# Side chains at the interface of a minibinder and a PaaI family thioesterase

The target is a PaaI family thioesterase from Alphaproteobacteria.

Target sequence: MSVPPDRADRERPAPVPAPPPQGFVQLTGRGGYTTHNGPWYEKHDETGRLIRGFRVLPHHLNALGIIHGGLLSAFLDTTMGSAVWLATRRRAVTLRLQLDYLNNTRLNDWVEGVAECSGFDAEVAYVTARLYCRRHTLATGQGVFALLSPRRKD

Starting minibinder sequence: SEEEEKEDERLLEKVAKKALKQLAENYKKQTGKKLTKKEKKLFYKKIKAFIEQVMKEMGFKLVDYDDDDKDMLARHTMYEMLPKLTKYVREQQ

Computed backbone of the complex, before any changes:
């Protein structure tokens, strides 16, 4: 005589992910895409360089169980945009994003990204970036961003 | 004009207060500690000075920023101040 599984068993929550490494602060107020596809984190190292990070969670994975290439591109795009703002104090929109995917990541890996604005003029900023997990480079990227003029909200 | 300068000062205070609030929140998350009244007063002054310097160097006025720009300025000012605050508190032991 057996009892059918309780419906609660089919809805058991996923394990709680490990917290971010020391010093990382969760990004908030960055719009719906970042909120939906996060949580994402950042810190500044001792030299002032921006480091972005996230823990690979189930919703970041593709059907093969590895991190989705589109998620990596979005993470680097956001990281590059912050580097542009830091260099220019202007918001920007992505014109070109080019990534080379070099290594895979797995569930629960801690992924970090760094970006540097390599140059800008009045209209365009250029950025390089690298995404890594521990000792392995996961992707490298280059971006071109159109700079927006500051404007008053009416 | 005098009206633009007055509005720019008002906006400076608004952005600086937002940065200070975020600084206090993130410091508490990182360390478990609240800012003292002395620390708030000191870092509010540092925040205002930093924002004024950034805007001057870039040639922008706060009246020309929309809300999103002002939010980004507050957030990045907080990130600039967080390690300075942590060092300051550690050195006051």
């Amino acid at each position: 005589m057996s009892v059918p599984p309780d419906r609660a068993d089919r809805e058991r929550p996923a394990p709680v992910p490990a917290p971010p490494p020391q010093g990382f602060v969760q990004l908030t107020g960055r719009g719906g895409y970042t909120t939906h596809n996060g949580p994402w984190y950042e810190k500044h190292d001792e030299t002032g360089r921006l480091i972005r990070g996230f823990r690979v969670l189930p919703h970041h994975l593709n059907a093969l169980g590895i991190i989705h290439g589109g998620l990596l591109s979005a993470f680097l795009d956001t990281t590059m945009g912050s580097a542009v703002w830091l260099a220019t104090r202007r918001r920007a929109v992505t014109l070109r994003l080019q990534l080379d995917y070099l290594n895979n990541t797995r569930l629960n890996d801690w992924v970090e990204g760094v970006a540097e604005c390599s140059g800008f003029d009045a209209e365009v900023a250029y950025v390089t970036a690298r995404l890594y997990c521990r000792r392995h480079t996961l992707a490298t990227g280059q971006g071109v961003f159109a700079l927006l003029s500051p404007r008053r909200k009416d | 004009s005098e009206e633009e300068e007055k509005e720019d000062e008002r906006l400076l205070e608004k952005v600086a207060k937002k940065a200070l609030k975020q600084l206090a929140e993130n410091y508490k998350k990182q360390t478990g500690k609240k800012l003292t009244k002395k620390e708030k007063k000191l870092f509010y002054k540092k925040i205002k000075a930093f924002i004024e310097q950034v805007m001057k160097e870039m040639g922008f006025k706060l009246v020309d920023y929309d809300d999103d720009d002002k939010d980004m300025l507050a957030r990045h000012t907080m990130y600039e101040m967080l390690p300075k605050l942590t060092k300051y508190v550690r050195e006051q032991q």

All structures and binding effects described here are computed by a model, not measured.

## The binder's loop and its acidic neighbours

What happens with D66F, when binder D66 forms a salt bridge with target R91 and a backbone hydrogen bond with target R151? The substitution is expected to reduce affinity. The model cannot place this variant reliably, perhaps because phenylalanine offers the arginine no opposite charge.

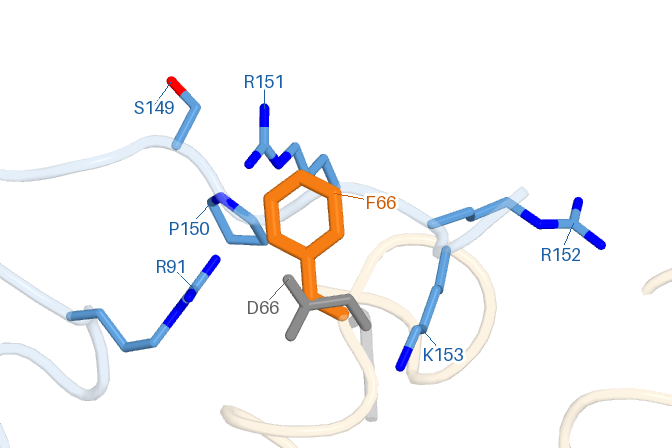
D66F is laid onto the earlier pose, with the old side chain gray, the new one orange and target residues, including R91 and R151, blue. Only one of the repeated predictions is pictured each time, with dashes for its possible hydrogen bonds; some don't hold up in repeat predictions, and the text doesn't count them.

How does V63T fare, given that binder V63 hydrogen-bonds through the backbone to target R152? It is expected to enhance affinity and becomes the running best. The threonine has no lasting target contact, so contacts do not explain the gain.

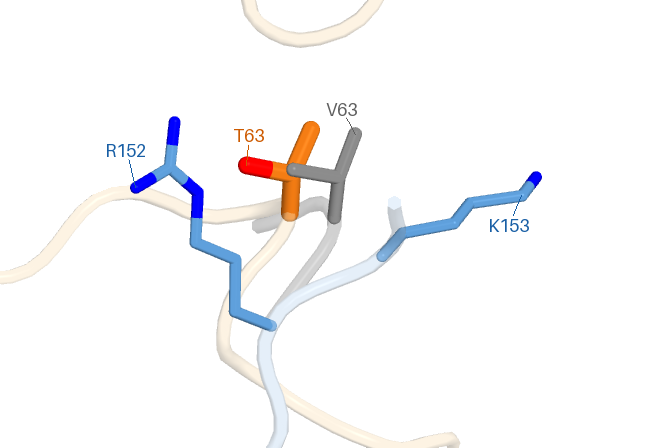
V63T is shown with target R152 and K153.

What about E7F, D64W and H76W together? Binder E7 has no regular target partner, D64 lies against target P150, and H76 rests on target W85 and L86. Expected affinity drops sharply, and no dependable binding arrangement emerges. The tryptophans may be too bulky, though no single substitution can be blamed.

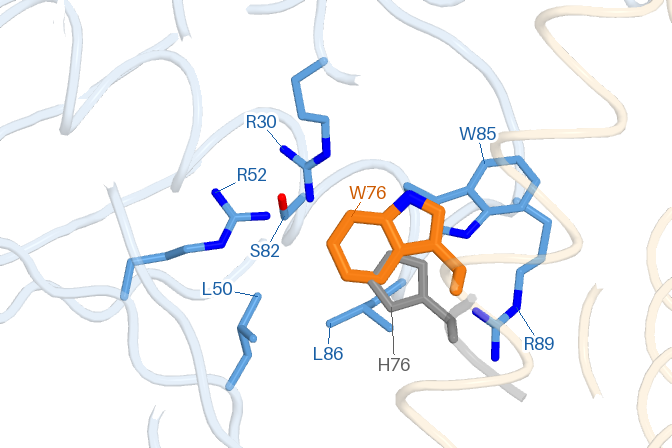
H76W appears beside target W85 and L86.

Does pairing D69E with Y79L matter? Binder D69 forms a salt bridge with target R91, while Y79 hydrogen-bonds to target E42 and touches target H44. The pair is expected to enhance affinity greatly, and both join the running best.

E69 keeps the bridge and also reaches the target's W85, P150 and R151 backbone. L79 nestles against target V25, E42 and H44. Longer reach and a compact hydrophobic fit may each contribute.

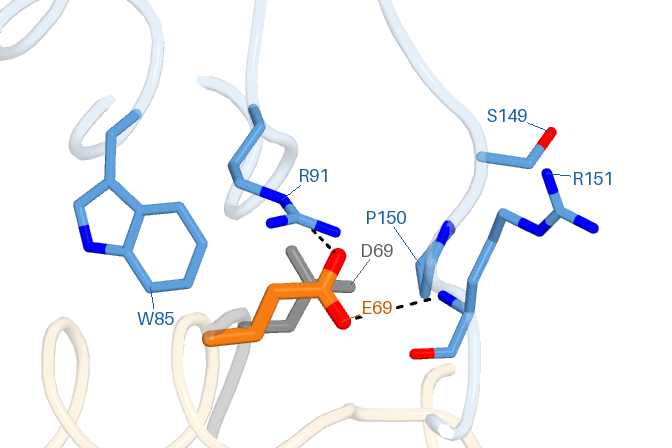
D69E is shown among target W85, R91, P150 and R151.

What follows from E7P, F60M and E80L? Binder E7 makes no stable target contact, F60 covers target R89, R90 and P150, and E80 hydrogen-bonds to target H44. A large reduction in affinity is expected. M60 retains only target R89, and L80 touches the histidine without bonding to it. Proline could also disturb the binder's first helix.

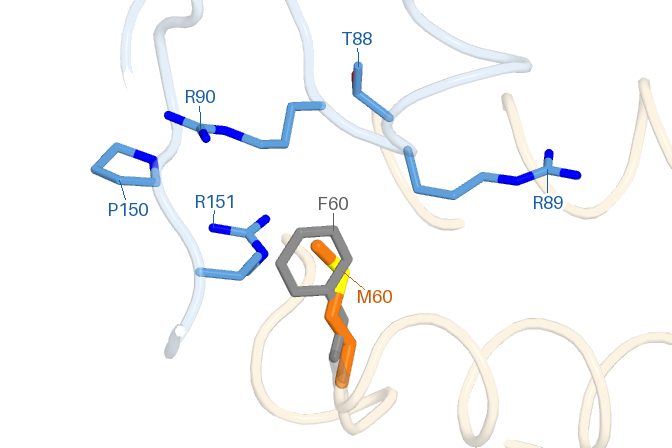
F60M appears with target R89, R90 and P150.

And Y65Q, where the binder's tyrosine touches target W85 and P150 and hydrogen-bonds to the target's R89 backbone? This variant is expected to reduce affinity. Glutamine only grazes that arginine, and binder F60 and E69 lose some packing, suggesting that the ring helps organize this patch.

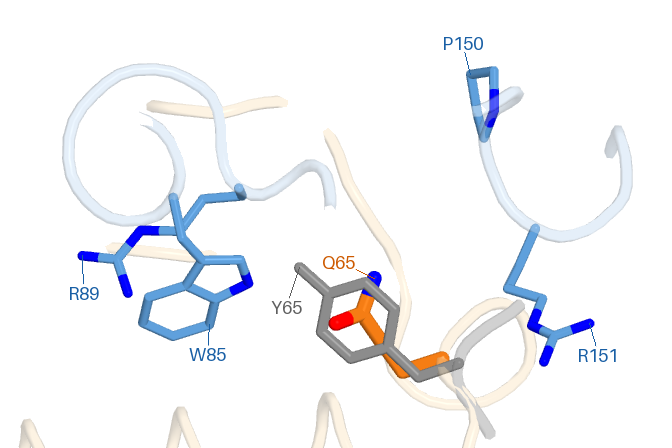
Y65Q is shown near target W85, R89 and P150.

## The helices facing the target

What does R75Y do, when binder R75 touches target L27, bonds to the target's Q26 backbone and forms a salt bridge with target E42? Expected affinity is about the same, and the running best stands. Tyrosine packs against and hydrogen-bonds to that glutamate, plausibly an even trade.

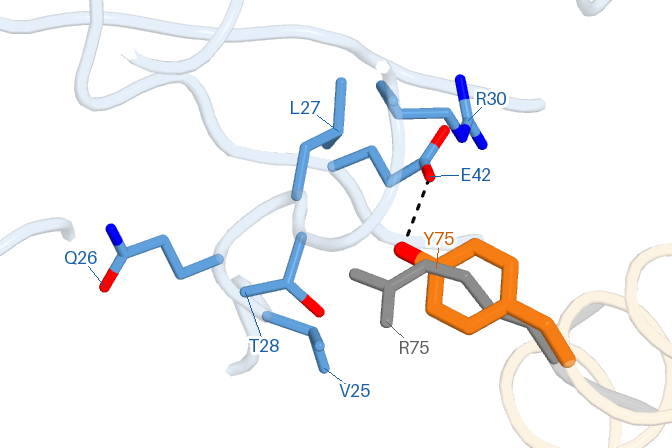
R75Y appears with target Q26, L27 and E42.

How do D68A, E69D and L73G perform together? Both binder acids pair with target R91, E69 also reaches target W85, P150 and R151, and L73 brushes target W85 and R89. The combination is expected to reduce affinity severely. Its bound position is uncertain; lost charge, shorter reach and a helix-loosening glycine are all possible causes.

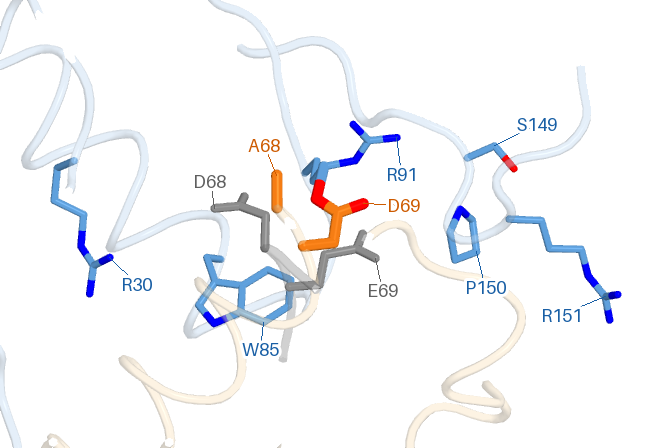
E69D and D68A are shown near target W85 and R91.

What if E69D, shortening the same side chain, comes with Q30E instead? Binder Q30 hydrogen-bonds to the backbone of target G23 and F24. Little change in affinity is expected, and neither is kept. D69 holds only target R91, while E30 bonds to target Q22 and G23. Added packing by binder D68, L73 and H76 may compensate, or the extra reach may matter little.

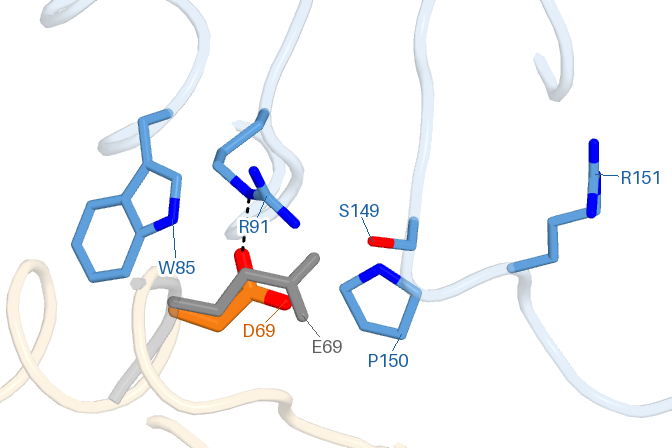
E69D appears among target W85, R91 and P150.

What comes of combining F50R, M58A and R75Y? Binder F50 skims target R89, M58 lies on target T88 and R89, and R75 engages target Q26, L27 and E42. This variant is expected to enhance affinity, so all three enter the running best.

A58 still touches target R89, Y75 bonds to target E42, and binder D67 gains a salt bridge to target K153. R50 sits near target R89, normally an unfavorable meeting of like charges. Since R75Y alone is neutral, the gain probably involves the other substitutions, but the contacts give no clear cause.

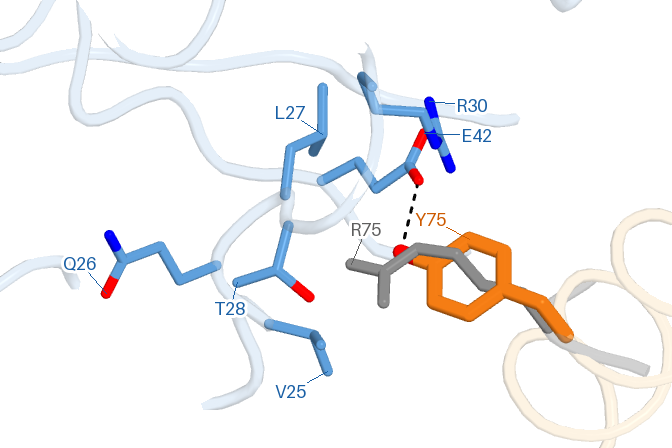
R75Y is shown beside target L27 and E42.

How does A58Y play out where the binder's alanine touches target R89? Affinity is expected to fall. Tyrosine adds contacts with target L86, A87 and T88, but binder F60 loses target R90 and P150. The large ring may gain its place at its neighbour's expense.

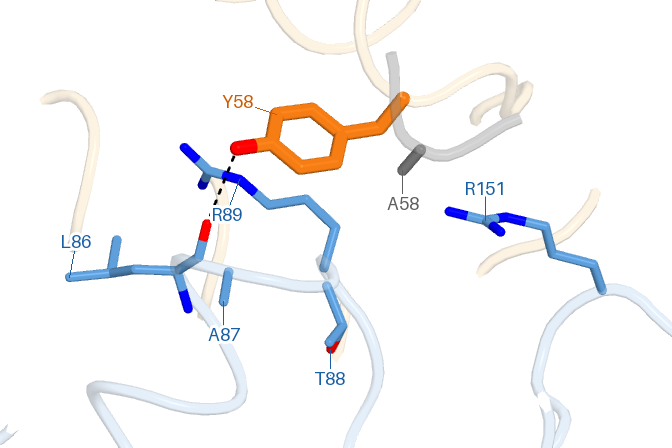
A58Y appears along target L86, A87, T88 and R89.

What about F60E with E69D? Binder F60 rests on target R90 and P150, and E69 spans target W85, R91, P150 and R151. Together they are expected to reduce affinity. E60 keeps only the proline, and D69 only its salt bridge. Because E69D is tolerated alongside Q30E, losing the phenyl ring is the likelier cause, though it is not isolated.

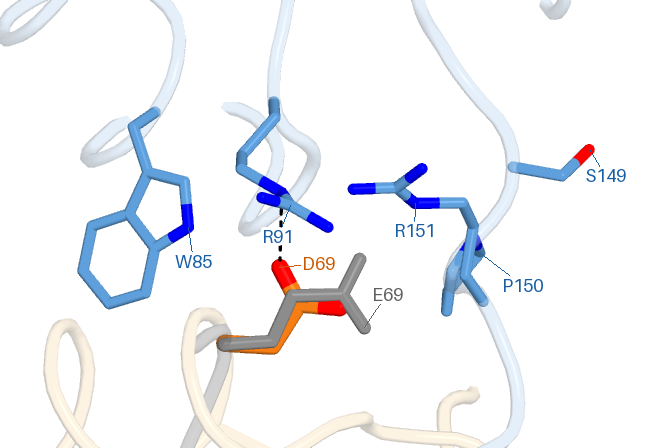
E69D is shown with target R91, P150 and R151.

## The target's strand and the interface rim

Where do D64E, L79F and L82F lead? Binder D64 shares a backbone hydrogen bond with target R152, L79 sits on target V25, E42, K43 and H44, and L82 grazes the same valine. Expected affinity is much reduced. F79 keeps the leucine's partners, F82 has no lasting contact, and the E64 backbone bonds to target R151. Binder N26 and D67 lose their contacts, perhaps because the added bulk shifts the binder.

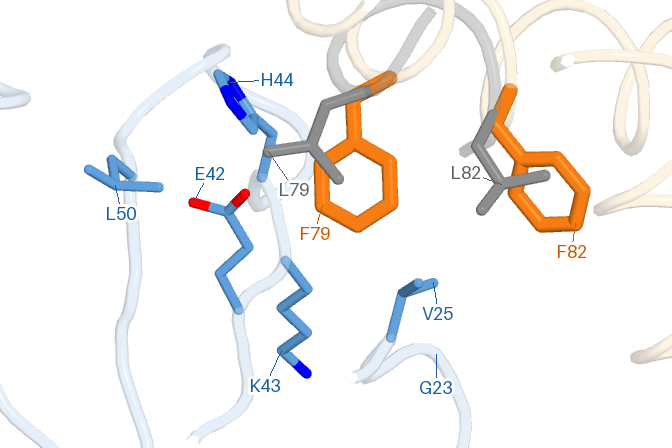
L79F and L82F appear near target V25, E42 and H44.

Does Q30I make a difference, replacing a binder glutamine bonded to the backbone of target G23 and F24? Predicted affinity hardly moves, and the substitution is not adopted. Isoleucine simply touches the glycine, suggesting that those hydrogen bonds are dispensable.

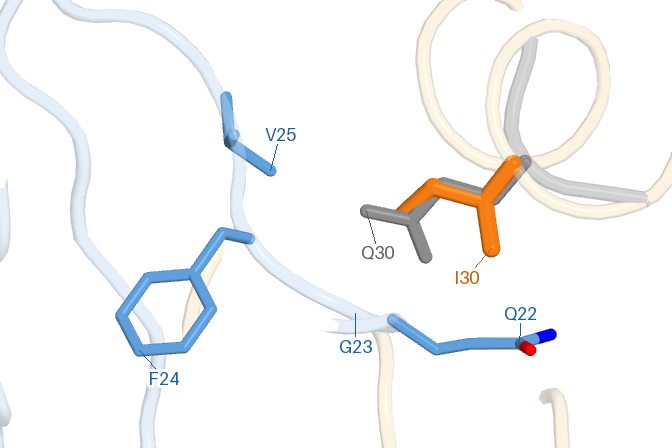
Q30I is shown with target G23 and F24.

How about L79H, at the binder leucine lying across target V25, E42, K43 and H44? A reduction in affinity is expected. Histidine keeps all these partners but the lysine; its flat, polar ring probably fits less well than branched, nonpolar leucine.

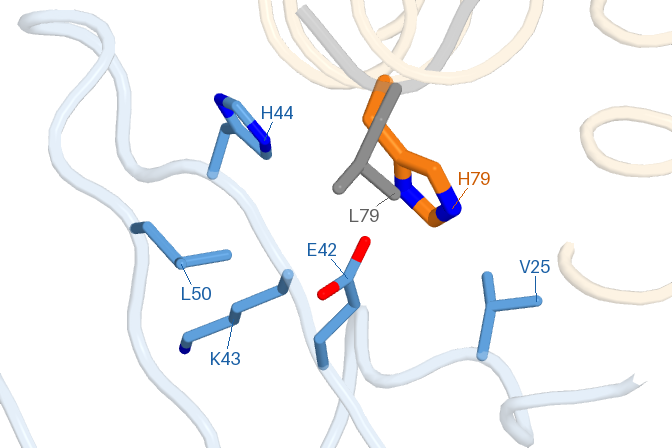
L79H appears against target V25, E42, K43 and H44.

What do V54A and K70L bring, when binder V54 touches target R89 and K70 has no regular target partner? Affinity is expected to stay about level, leaving the running best in place. A54 scarcely reaches the arginine and L70 remains unengaged. Target K153 trades binder D67 for F60 and D64, possibly an even exchange.

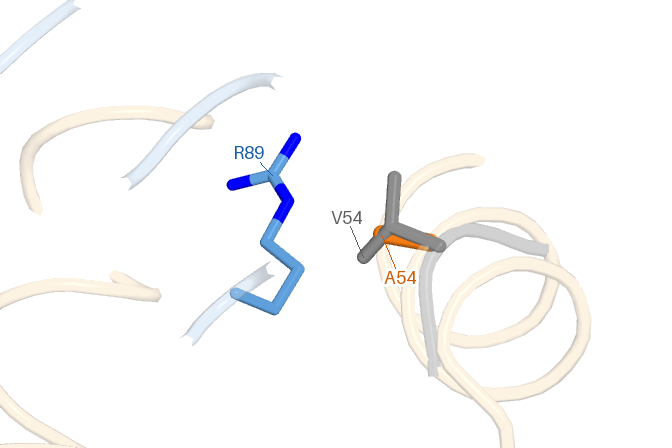
V54A is shown beside target R89.

What is the effect of N26H, R50M and E80D? Binder N26 touches target V25, R50 lies near target R89, and E80 pairs with that arginine while touching target H44. No appreciable change in affinity is expected, and none is carried forward. H26 keeps the valine, M50 disengages, and D80 hydrogen-bonds to target H44. Relief of repulsion might offset the lost salt bridge.

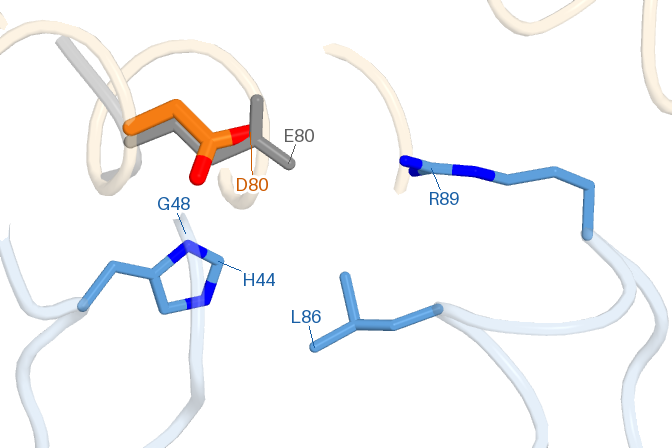
E80D appears with target H44 and R89.

And N26Q, F43W and V54A? Binder N26 and V54 touch target V25 and R89 respectively, while F43 has no stable target contact. Expected affinity is essentially unchanged, so the running best holds. The glutamine keeps its valine partner, the tryptophan stays unengaged and the alanine just brushes the arginine, suggesting tolerant positions.

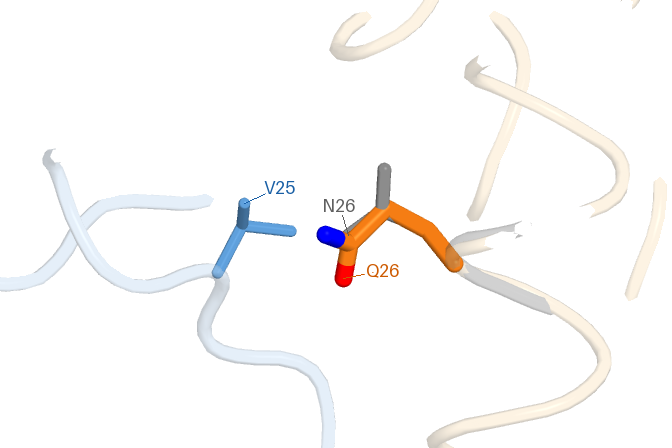
N26Q is shown next to target V25.

## What this target wants from a binder

The best design overall carries F50R, M58A, V63T, D69E, R75Y and Y79L. Its interface is modelled with confidence, and its expected affinity is far above that of the start.

Its sequence: SEEEEKEDERLLEKVAKKALKQLAENYKKQTGKKLTKKEKKLFYKKIKARIEQVMKEAGFKLTDYDDDEKDMLAYHTMLEMLPKLTKYVREQQ

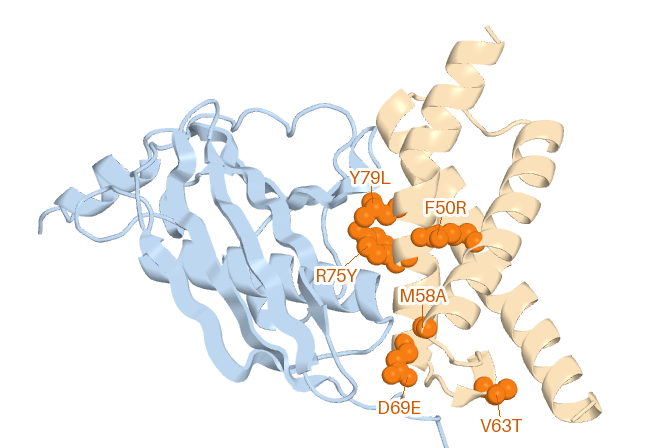
The whole complex is shown with the target pale blue, the binder pale orange and side chains that differ from the start as orange spheres.

The predictions favor acidic side chains facing target R91: aspartate at binder position 66 and an acid at 69, where glutamate reaches furthest but aspartate is tolerated in one combination. They also favor aromatic rings around target P150, most clearly binder Y65 and probably F60. Against target V25 and the E42 to H44 strand, leucine is the preferred residue at binder position 79.

Binder position 58 does better in the model with alanine than tyrosine, and 63 with threonine than valine. Position 75 accepts arginine or tyrosine opposite target E42, and 26, 30 and 54 tolerate the alternatives tried.

The predictions argue against stripping charge from the acidic cluster or removing the loop's rings. On the weaker evidence of combined substitutions, they also discourage extra bulk at binder positions 64, 76, 79 and 82, and proline or glycine within the helices.